Scientist: The target is the RCK N-terminal domain of probable potassium channel protein 2 from Methanocaldococcus jannaschii. The site spans helices, strands and neighbouring loops.

Target sequence: KDHYIICGYGRLGKVVGEKFIEENIPFIAIDINEDVLKEEYEKYPDKFLYIVGDAKKEEVLKKAKIDKAKGLIATLPSDADNVFLTLTARELNPNILITAKADEKEAIRKLKIAGANRVVS

Starting antibody Fv: VH: EVQLVQSGAEVKKPGSSVKVSCKASGYSFIIAIISWVRQAPGQGLEWMGEIFVILDLKYYAQKFQGRVTITADESTSTAYMELSSLRSEDTAVYYCARLSESSPTAFDYWGQGTLVTVSS VL: NFMLTQPHSVSESPGKTVTISCTRSSGSIGSNSVQWYQQRPGSAPTTVIYRNDERPSGVPDRFSGSIDSSSNSASLTISGLKTEDEADYYCQSWDNLSYSTVFGGGTKLTVL

The predicted pose of the binder on its target:
């Protein structure tokens, strides 16, 4: 499908998602909080696709068709969660571009080891 | 069709700065990772740094840290590389190159190159 | 950073096969994919191999890439050598420790 997956639709996830909408880049957003996803869907009902679920779970990433995605943005609130998500995503797709958020400097190295190609702090 | 078109050759004096542009077309610029690579006469390829446009995320080679600034303008689909405090050793052809969407470590398209000559 | 070491030059006759090596100084050659670029004089580089052994569309199948973990190296092999293959060739890989791209020093291929 050559789409992107945004894991966590908080401040950074929303910025990326709205740029994707503006540029007509296909993506799927994942967040455990249905309210934030519904709010965005109401603004862009024809362009915003989402899954309510925990992005760390294999079944959720498979539902997002991670095996056919070209990029994933890991922007969950916790550095530990982004490390776990990165490990899981890399296992499911060896070639996907993974960009992960890190709040703490020590998480940067862990994310790189986990398989992130780029880290935003 | 993907194209990267660079600005023209420049002649600069030592101590000045140069800003080379790289205009992209044929793909979505915001998802691009654009690298800058230079080549001194008779020498090999030397990576200078990159920008991931959508996140404004930049990495610079240690050798150029402090002298190079890489930027992007989404509205014109143009990346820029600025190198300051120029010396004669900075005489080189400067290329922009795009990282592949299917392989995040490989370059798939290159600009035509921009010759920057630093002489007094 | 690790280094990628290539021979400075190689030469071979038309129709023959040449192999260009790219040896990684530290860490495993298999840690990141290896790319190969061809550069003719006065021209920008073009990709001839990516992800160790894959060819972009339009690159002849006489170009092939391989990895050898025992020598910690990658190789570019050009069979059925043609005079148009005369160029400089660079290997390249990503360095996870320094967050940077590493190029080999380049190899000048002469077709005699």
């Amino acid at each position: 499908k050559d789409h992107y997956i945004i894991c966590g639709y908080g401040r950074l996830g929303k910025v990326v998602g709205e740029k994707f909408i503006e540029e007509n880049i296909p993506f799927i957003a994942i967040d455990i909080n249905e309210d934030v996803l519904k709010e965005e869907y109401e603004k862009y009902p024809d362009k915003f696709l989402y899954i309510v679920g925990d992005a760390k779970k294999e079944e959720v990433l498979k539902k997002a068709k991670i095996d056919k995605a070209k990029g994933l943005i890991a922007t969950l609130p916790s550095d530990a969660d982004n490390v776990f998500l990165t490990l899981t995503a890399r296992e499911l797709n060896p070639n996907i571009l993974i960009t992960a958020k890190a709040d703490e400097k020590e998480a940067i190295r862990k994310l790189k080891i986990a398989g992130a190609n780029r880290v935003v702090s | 069709e993907v194209q990267l078109v660079q600005s023209g050759a420049e002649v600069k004096k030592p101590g000045s700065s140069v800003k080379v542009s790289c205009k992209a077309s044929g793909y979505s610029f915001i998802i691009a990772i654009i690298s800058w690579v230079r080549q001194a006469p008779g020498q090999g390829l030397e990576w200078m740094g990159e920008i991931f446009v959508i996140l404004d995320l930049k990495y610079y080679a240690q050798k150029f840290q402090g002298r190079v600034t890489i930027t992007a303008d989404e509205s014109t689909s143009t990346a820029y590389m600025e190198l300051s405090s120029l010396r004669s050793e900075d005489t080189a052809v400067y290329y922009c190159a795009r990282l592949s969407e299917s392989s995040p470590t490989a370059f798939d398209y290159w600009g035509q190159g921009t010759l920057v000559t630093v002489s007094s | 950073n690790f280094m990628l070491t290539q021979p400075h030059s190689v030469s071979e006759s038309p129709g023959k096969t040449v192999t260009i090596s790219c040896t990684r100084s530290s860490g495993s050659i298999g840690s990141n994919s290896v790319q190969w670029y061809q550069q003719r004089p006065g021209s920008a580089p073009t990709t001839v191999i990516y992800r160790n052994d894959e060819r972009p569309s339009g690159v002849p199948d006489r170009f092939s890439g391989s990895i050898d973990s025992s020598s910690n190296s990658a190789s570019l092999t050009i069979s059925g050598l043609k005079t148009e293959d005369e160029a400089d060739y660079y290997c390249q890989s990503w360095d996870n420790l320094s967050y940077s791209t590493v190029f080999g020093g380049g190899t000048k291929l002469t077709v005699l």

Numbering runs sequentially along each chain. How does the antibody sit?

Colleague: Heavy-chain CDR-H1 and CDR-H2 cover target helix residues V16, K19 and F20 and strand residues L97, T99 and R118, while light-chain CDR-L3 reaches target K112 and R118. All structures and outcomes here are computed rather than measured. Each mutant is compared with the incumbent, the best design so far.

Scientist: Identify the impact of light-chain W94Y and Y99L on binding strength.

Colleague: Predicted binding strength decreases, so the start stays. Tyrosine trades tryptophan's packing against target R118 for hydrogen bonds to R118 and the N117 backbone, while leucine still meets target K112. The broad indole may suit arginine better, though neither substitution is isolated.

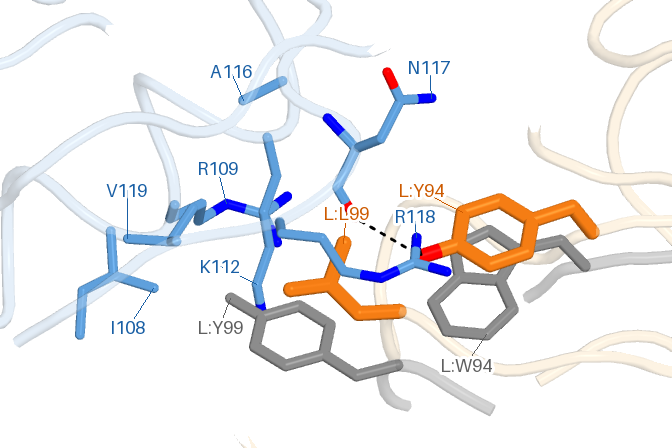
Light-chain W94Y and Y99L near target K112, N117 and R118, with old side chains gray, new ones orange and target residues blue. Dashes in these pictures mark polar contacts in a single prediction; only those that persist from model to model count as bonds in the text.

Scientist: Explain briefly how heavy-chain S102R with light-chain Y99L changes binding.

Colleague: It boosts predicted binding, and both carry forward. Neither serine nor arginine holds a steady contact from CDR-H3, and leucine rests on target K112 as tyrosine does. The contacts don't explain the gain.

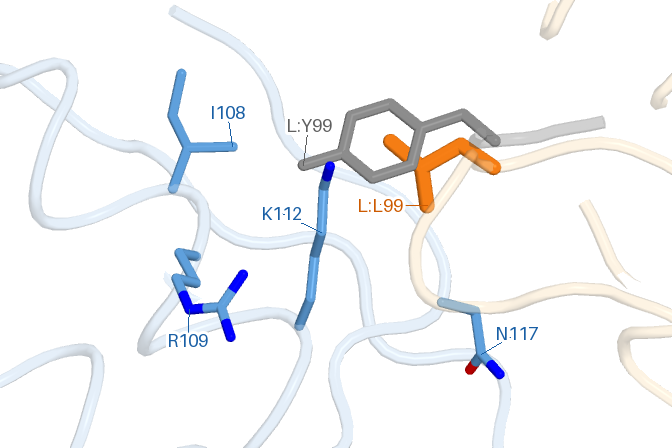
Light-chain Y99L near target I108, R109 and K112.

Scientist: Is the effect of heavy-chain I30R and I33W on affinity positive, negative or null?

Colleague: Strongly negative in the prediction, so neither is kept. The CDR-H1 isoleucines lie against target K19, E23, I25 and L97, whereas the mutant has no reliable placement. Added charge or bulk may spoil the fit.

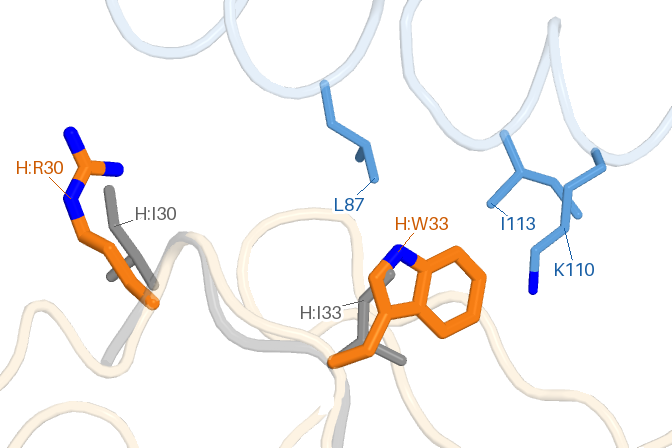
Heavy-chain I30R and I33W, with the old binder overlaid on the new pose, and target L87, K110 and I113.

Scientist: What is the expected effect of heavy-chain I54S and P104L?

Colleague: They are expected to diminish binding greatly, and both are dropped. Isoleucine covers target V16, K19 and F20, and proline meets target L97 and N117. The mutant's pose is uncertain; serine may remove needed nonpolar surface, or losing proline may loosen CDR-H3.

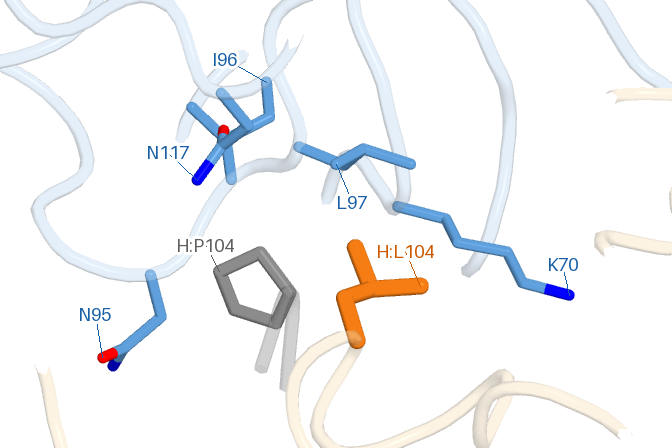
Heavy-chain P104L with target N95, L97 and N117.

Scientist: What do heavy-chain I54V and R102L do to binding strength?

Colleague: Predicted strength is essentially unaffected, so the incumbent stays. Valine keeps the contacts with target V16, K19 and F20, suggesting that a smaller branched hydrophobe suffices. Leucine, like the arginine it replaces, finds no lasting partner.

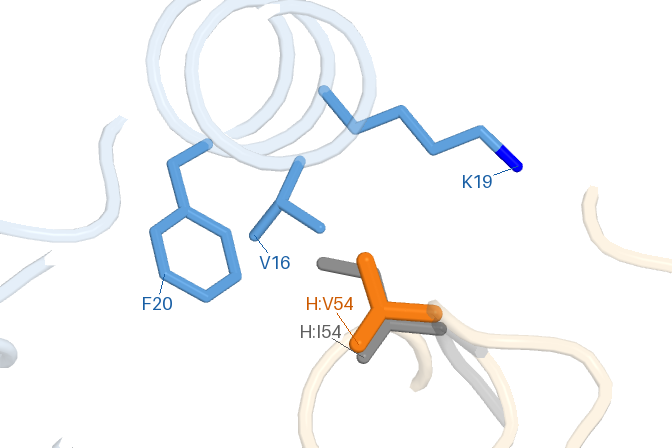
Heavy-chain I54V beside target V16, K19 and F20.

Scientist: How does heavy-chain E50Q with light-chain W94N change binding?

Colleague: It severely erodes predicted binding and is discarded. Both original residues hold target R118, glutamate by a salt bridge and tryptophan by packing. The mutant cannot be placed with confidence, plausibly because that arginine loses its countercharge and its aromatic cover together.

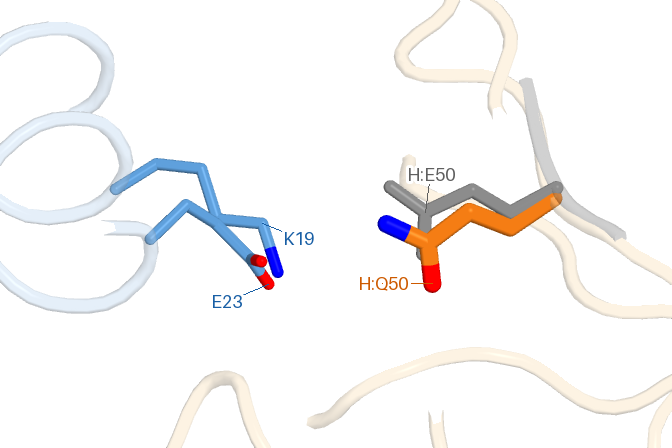
Heavy-chain E50Q, with the old binder overlaid on the new pose, and target K19 and E23.

Scientist: Are heavy-chain L55F and R102D with light-chain N96Q positive, negative or null for affinity?

Colleague: Positive, as modelled, and all three enter the incumbent. Where the CDR-H2 leucine touches only target T99, phenylalanine also reaches L12, V16, I73 and V120, apparently filling a hydrophobic patch between helix and strands. Glutamine keeps asparagine's hydrogen bonds to the target backbone at K112 and A116 and adds packing on K112. Aspartate makes no stable contact. The ring is a plausible contributor, but the credit belongs to the set.

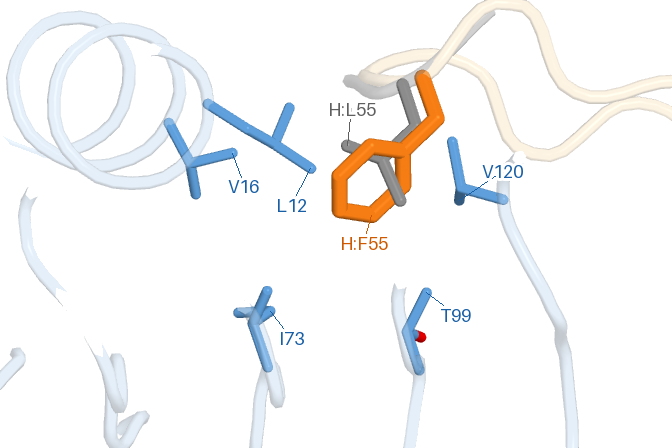
Heavy-chain L55F among target L12, V16, I73, T99 and V120.

Scientist: What should I expect from heavy-chain I30W with light-chain R51Q?

Colleague: Binding is expected to diminish sharply, so the incumbent holds. Tryptophan retains target K19 and E23 but loses F20 and I25, and the salt bridge from heavy-chain E74 to target K19 disappears. Glutamine hydrogen-bonds to target N95 in place of arginine's packing. The bulky indole may push its neighbours off the helix.

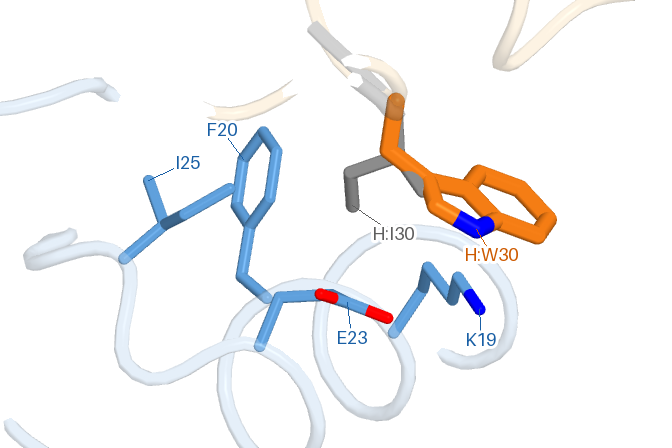
Heavy-chain I30W beside target K19, F20, E23 and I25.

Scientist: Identify the impact of heavy-chain F55L with light-chain Q96N.

Colleague: Computed binding strength decreases, and neither reversion stays. Leucine keeps target T99 and V120 but gives up L12, V16 and I73. Asparagine retains only the hydrogen bond to the target K112 backbone. Both shorter side chains seem to lack reach.

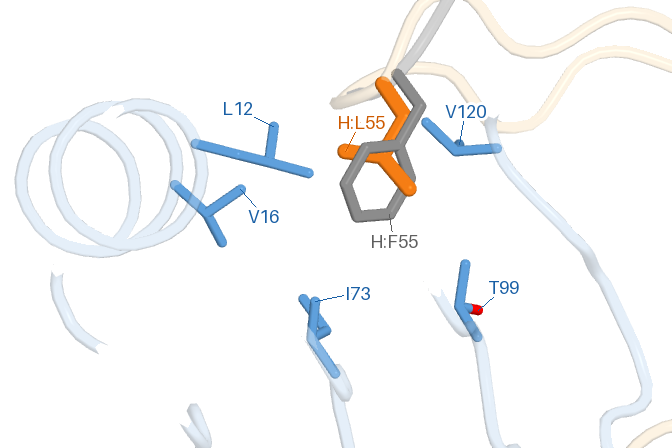
Heavy-chain F55L with target L12, V16, I73, T99 and V120.

Scientist: Explain how heavy-chain F52M with light-chain L97M changes binding.

Colleague: It leaves predicted binding about as is, and the incumbent remains. The heavy-chain methionine keeps target T99 and R118 but loses target L97. The light-chain one preserves a backbone hydrogen bond to target K112 and adds packing against K112 and I113. Gains and losses may cancel.

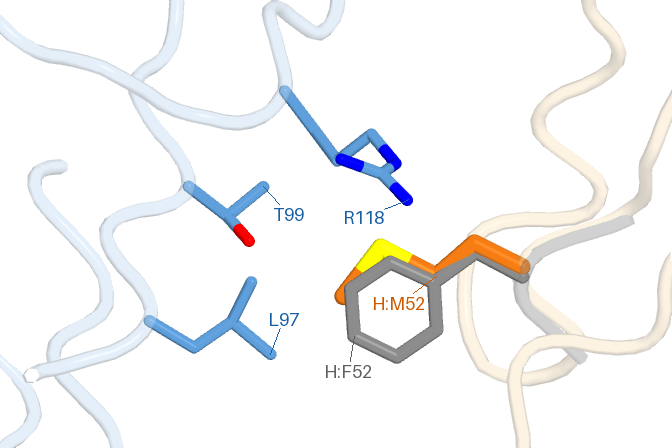
Heavy-chain F52M near target L97, T99 and R118.

Scientist: Is the effect of heavy-chain L57I and L99Y positive, negative or null?

Colleague: Roughly null for predicted affinity, so neither is adopted. Isoleucine shifts contact from target R118 and V119 to V120, perhaps an even exchange along the strand. In CDR-H3, tyrosine only grazes target R118, as leucine does.

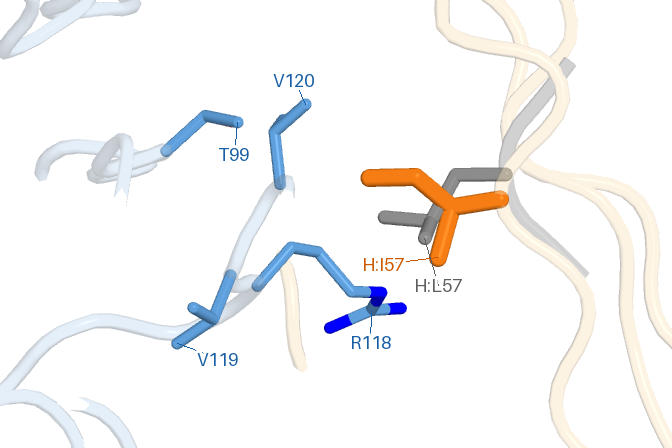
Heavy-chain L57I beside target R118, V119 and V120.

Scientist: What is the expected effect of light-chain R51M and L97F?

Colleague: They are expected to enhance binding slightly, and both carry forward. Methionine lies against target N95 as arginine does. Phenylalanine keeps the hydrogen bond to target K112, which comes from the binder's backbone and needs no particular side chain. These unchanged contacts leave the small gain unexplained.

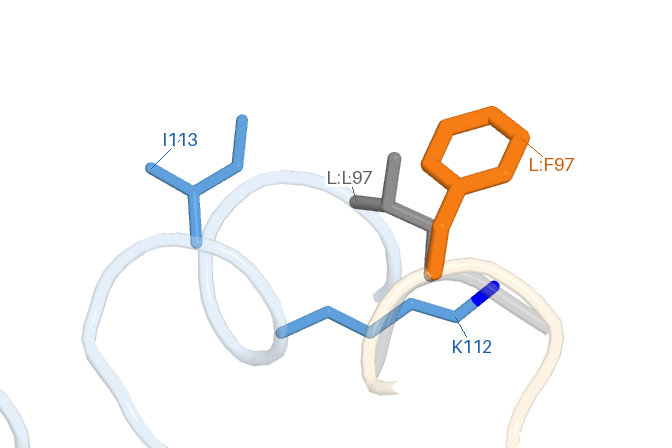
Light-chain L97F near target K112 and I113.

Scientist: How do heavy-chain S28T and I30S affect binding strength?

Colleague: Modelled strength decreases, so both are dropped. Threonine preserves the contact with target I25. Isoleucine, though, nestles against target K19, F20, E23 and I25, while its replacement loses F20 and merely brushes the rest. Serine is probably too small and polar for this surface.

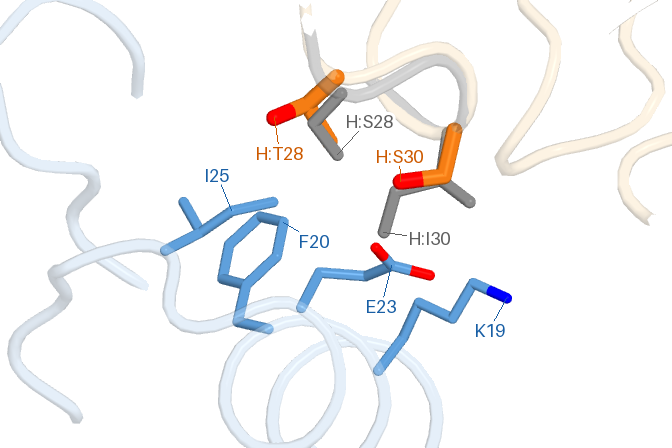
Heavy-chain S28T and I30S with target K19, F20, E23 and I25.

Scientist: How does heavy-chain F52T with light-chain Q96F change binding?

Colleague: It erodes predicted binding greatly, and the incumbent stands. Threonine loses target L97 and T99 and hardly reaches R118. The new phenylalanine lies across target K112, G115, A116 and N117, but cannot make glutamine's hydrogen bonds to the backbone. Either loss could matter.

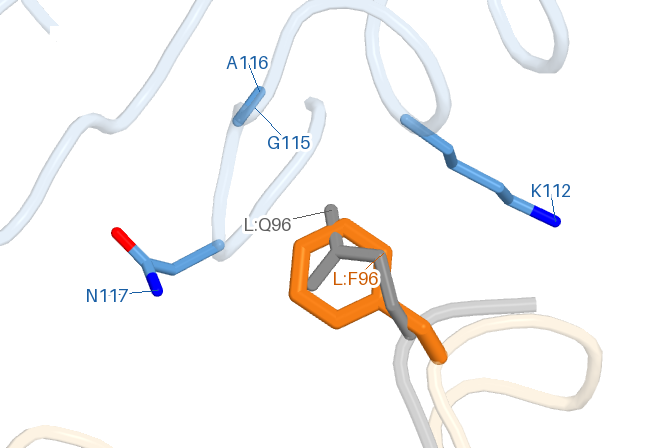
Light-chain Q96F beside target K112, G115, A116 and N117.

Scientist: Is the effect of heavy-chain S28T and F55L on affinity positive, negative or null?

Colleague: Negative, as predicted, so neither is kept. Threonine meets target I25 as serine does, but leucine holds only target T99, leaving L12, V16, I73 and V120. Heavy-chain F55L now accompanies a decline with two different partners, which suggests that the ring matters.

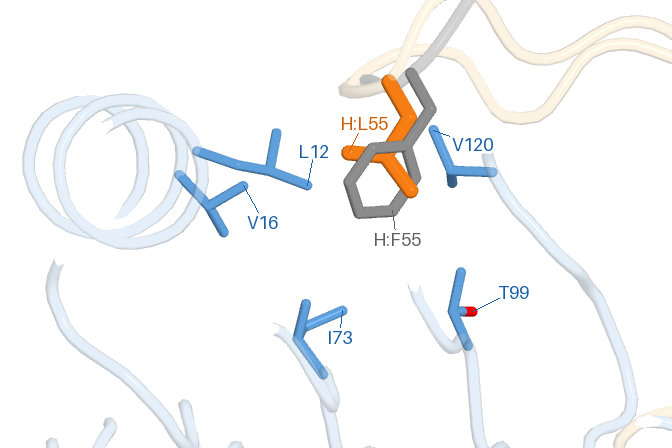
Heavy-chain F55L near target L12, V16, I73, T99 and V120.

Scientist: What is the expected effect of heavy-chain F55W with light-chain F97V?

Colleague: They are expected to diminish binding, and the incumbent stays. Tryptophan touches the same target patch as phenylalanine, and valine keeps the backbone hydrogen bond to target K112. Nearby, however, heavy-chain I54 loses target V16 and heavy-chain L57 loses target V119. The larger ring may shift CDR-H2, although valine could share the blame.

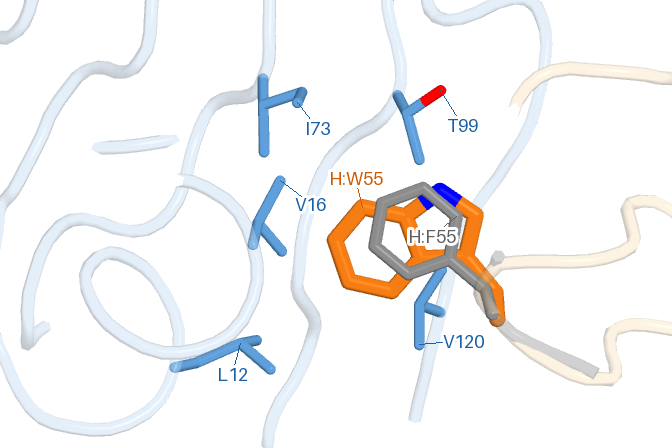
Heavy-chain F55W among target L12, V16, I73, T99 and V120.

Scientist: Identify the impact of heavy-chain F52Q and E101D with light-chain F97M.

Colleague: Predicted binding strength is about unchanged, so none carries forward. Glutamine replaces ring packing with a hydrogen bond to target T99, which may compensate. Aspartate preserves the salt bridge to target K70, and methionine keeps the backbone bond to target K112 while touching I113.

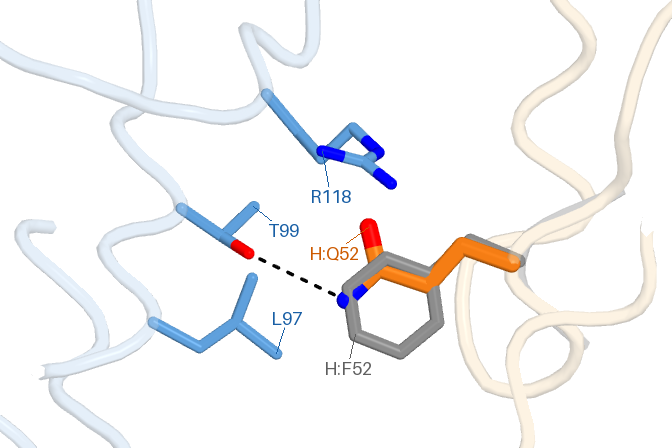
Heavy-chain F52Q near target L97, T99 and R118.

Scientist: Which design ranks best overall?

Colleague: The incumbent carrying heavy-chain L55F and S102D with light-chain R51M, N96Q, L97F and Y99L. Its predicted binding is far better than the start's, and its interface is modelled with confidence.

Final antibody Fv: VH: EVQLVQSGAEVKKPGSSVKVSCKASGYSFIIAIISWVRQAPGQGLEWMGEIFVIFDLKYYAQKFQGRVTITADESTSTAYMELSSLRSEDTAVYYCARLSEDSPTAFDYWGQGTLVTVSS VL: NFMLTQPHSVSESPGKTVTISCTRSSGSIGSNSVQWYQQRPGSAPTTVIYMNDERPSGVPDRFSGSIDSSSNSASLTISGLKTEDEADYYCQSWDQFSLSTVFGGGTKLTVL

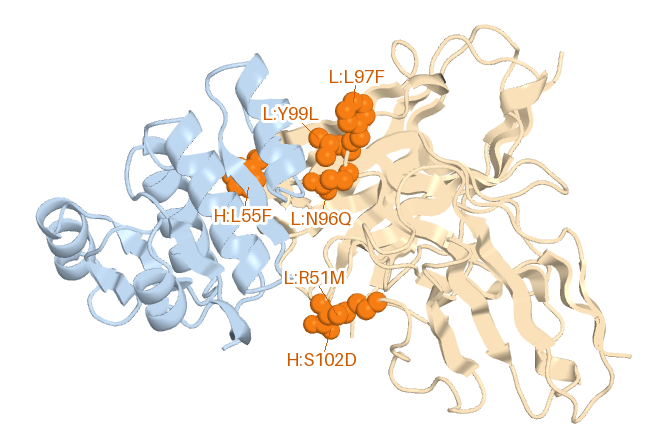
The whole final complex, with the target pale blue, the binder pale orange and side chains that differ from the start as orange spheres.

Scientist: What does this target want from a binder?

Colleague: The predictions favor well-sized hydrophobes against the helix and strands. That means phenylalanine at heavy-chain 55 for the patch around target L12, V16 and I73, isoleucine at heavy-chain 30 for target F20 and I25, and isoleucine or valine at heavy-chain 54. They also favor holding target R118 with acidic heavy-chain E50 and aromatic light-chain W94, and bonding to the target backbone through light-chain Q96. The best design keeps heavy-chain P104, plus acids at heavy-chain 74 and 101 facing target K19 and K70. Heavy-chain 52 appears to tolerate phenylalanine, methionine or glutamine, each long enough to reach target T99.

Because the substitutions come in groups, individual blame is an inference. Still, the predictions argue against serine at heavy-chain 30 or 54, arginine or tryptophan at heavy-chain 30, leucine or tryptophan at heavy-chain 55, and stripping target R118 of its partners.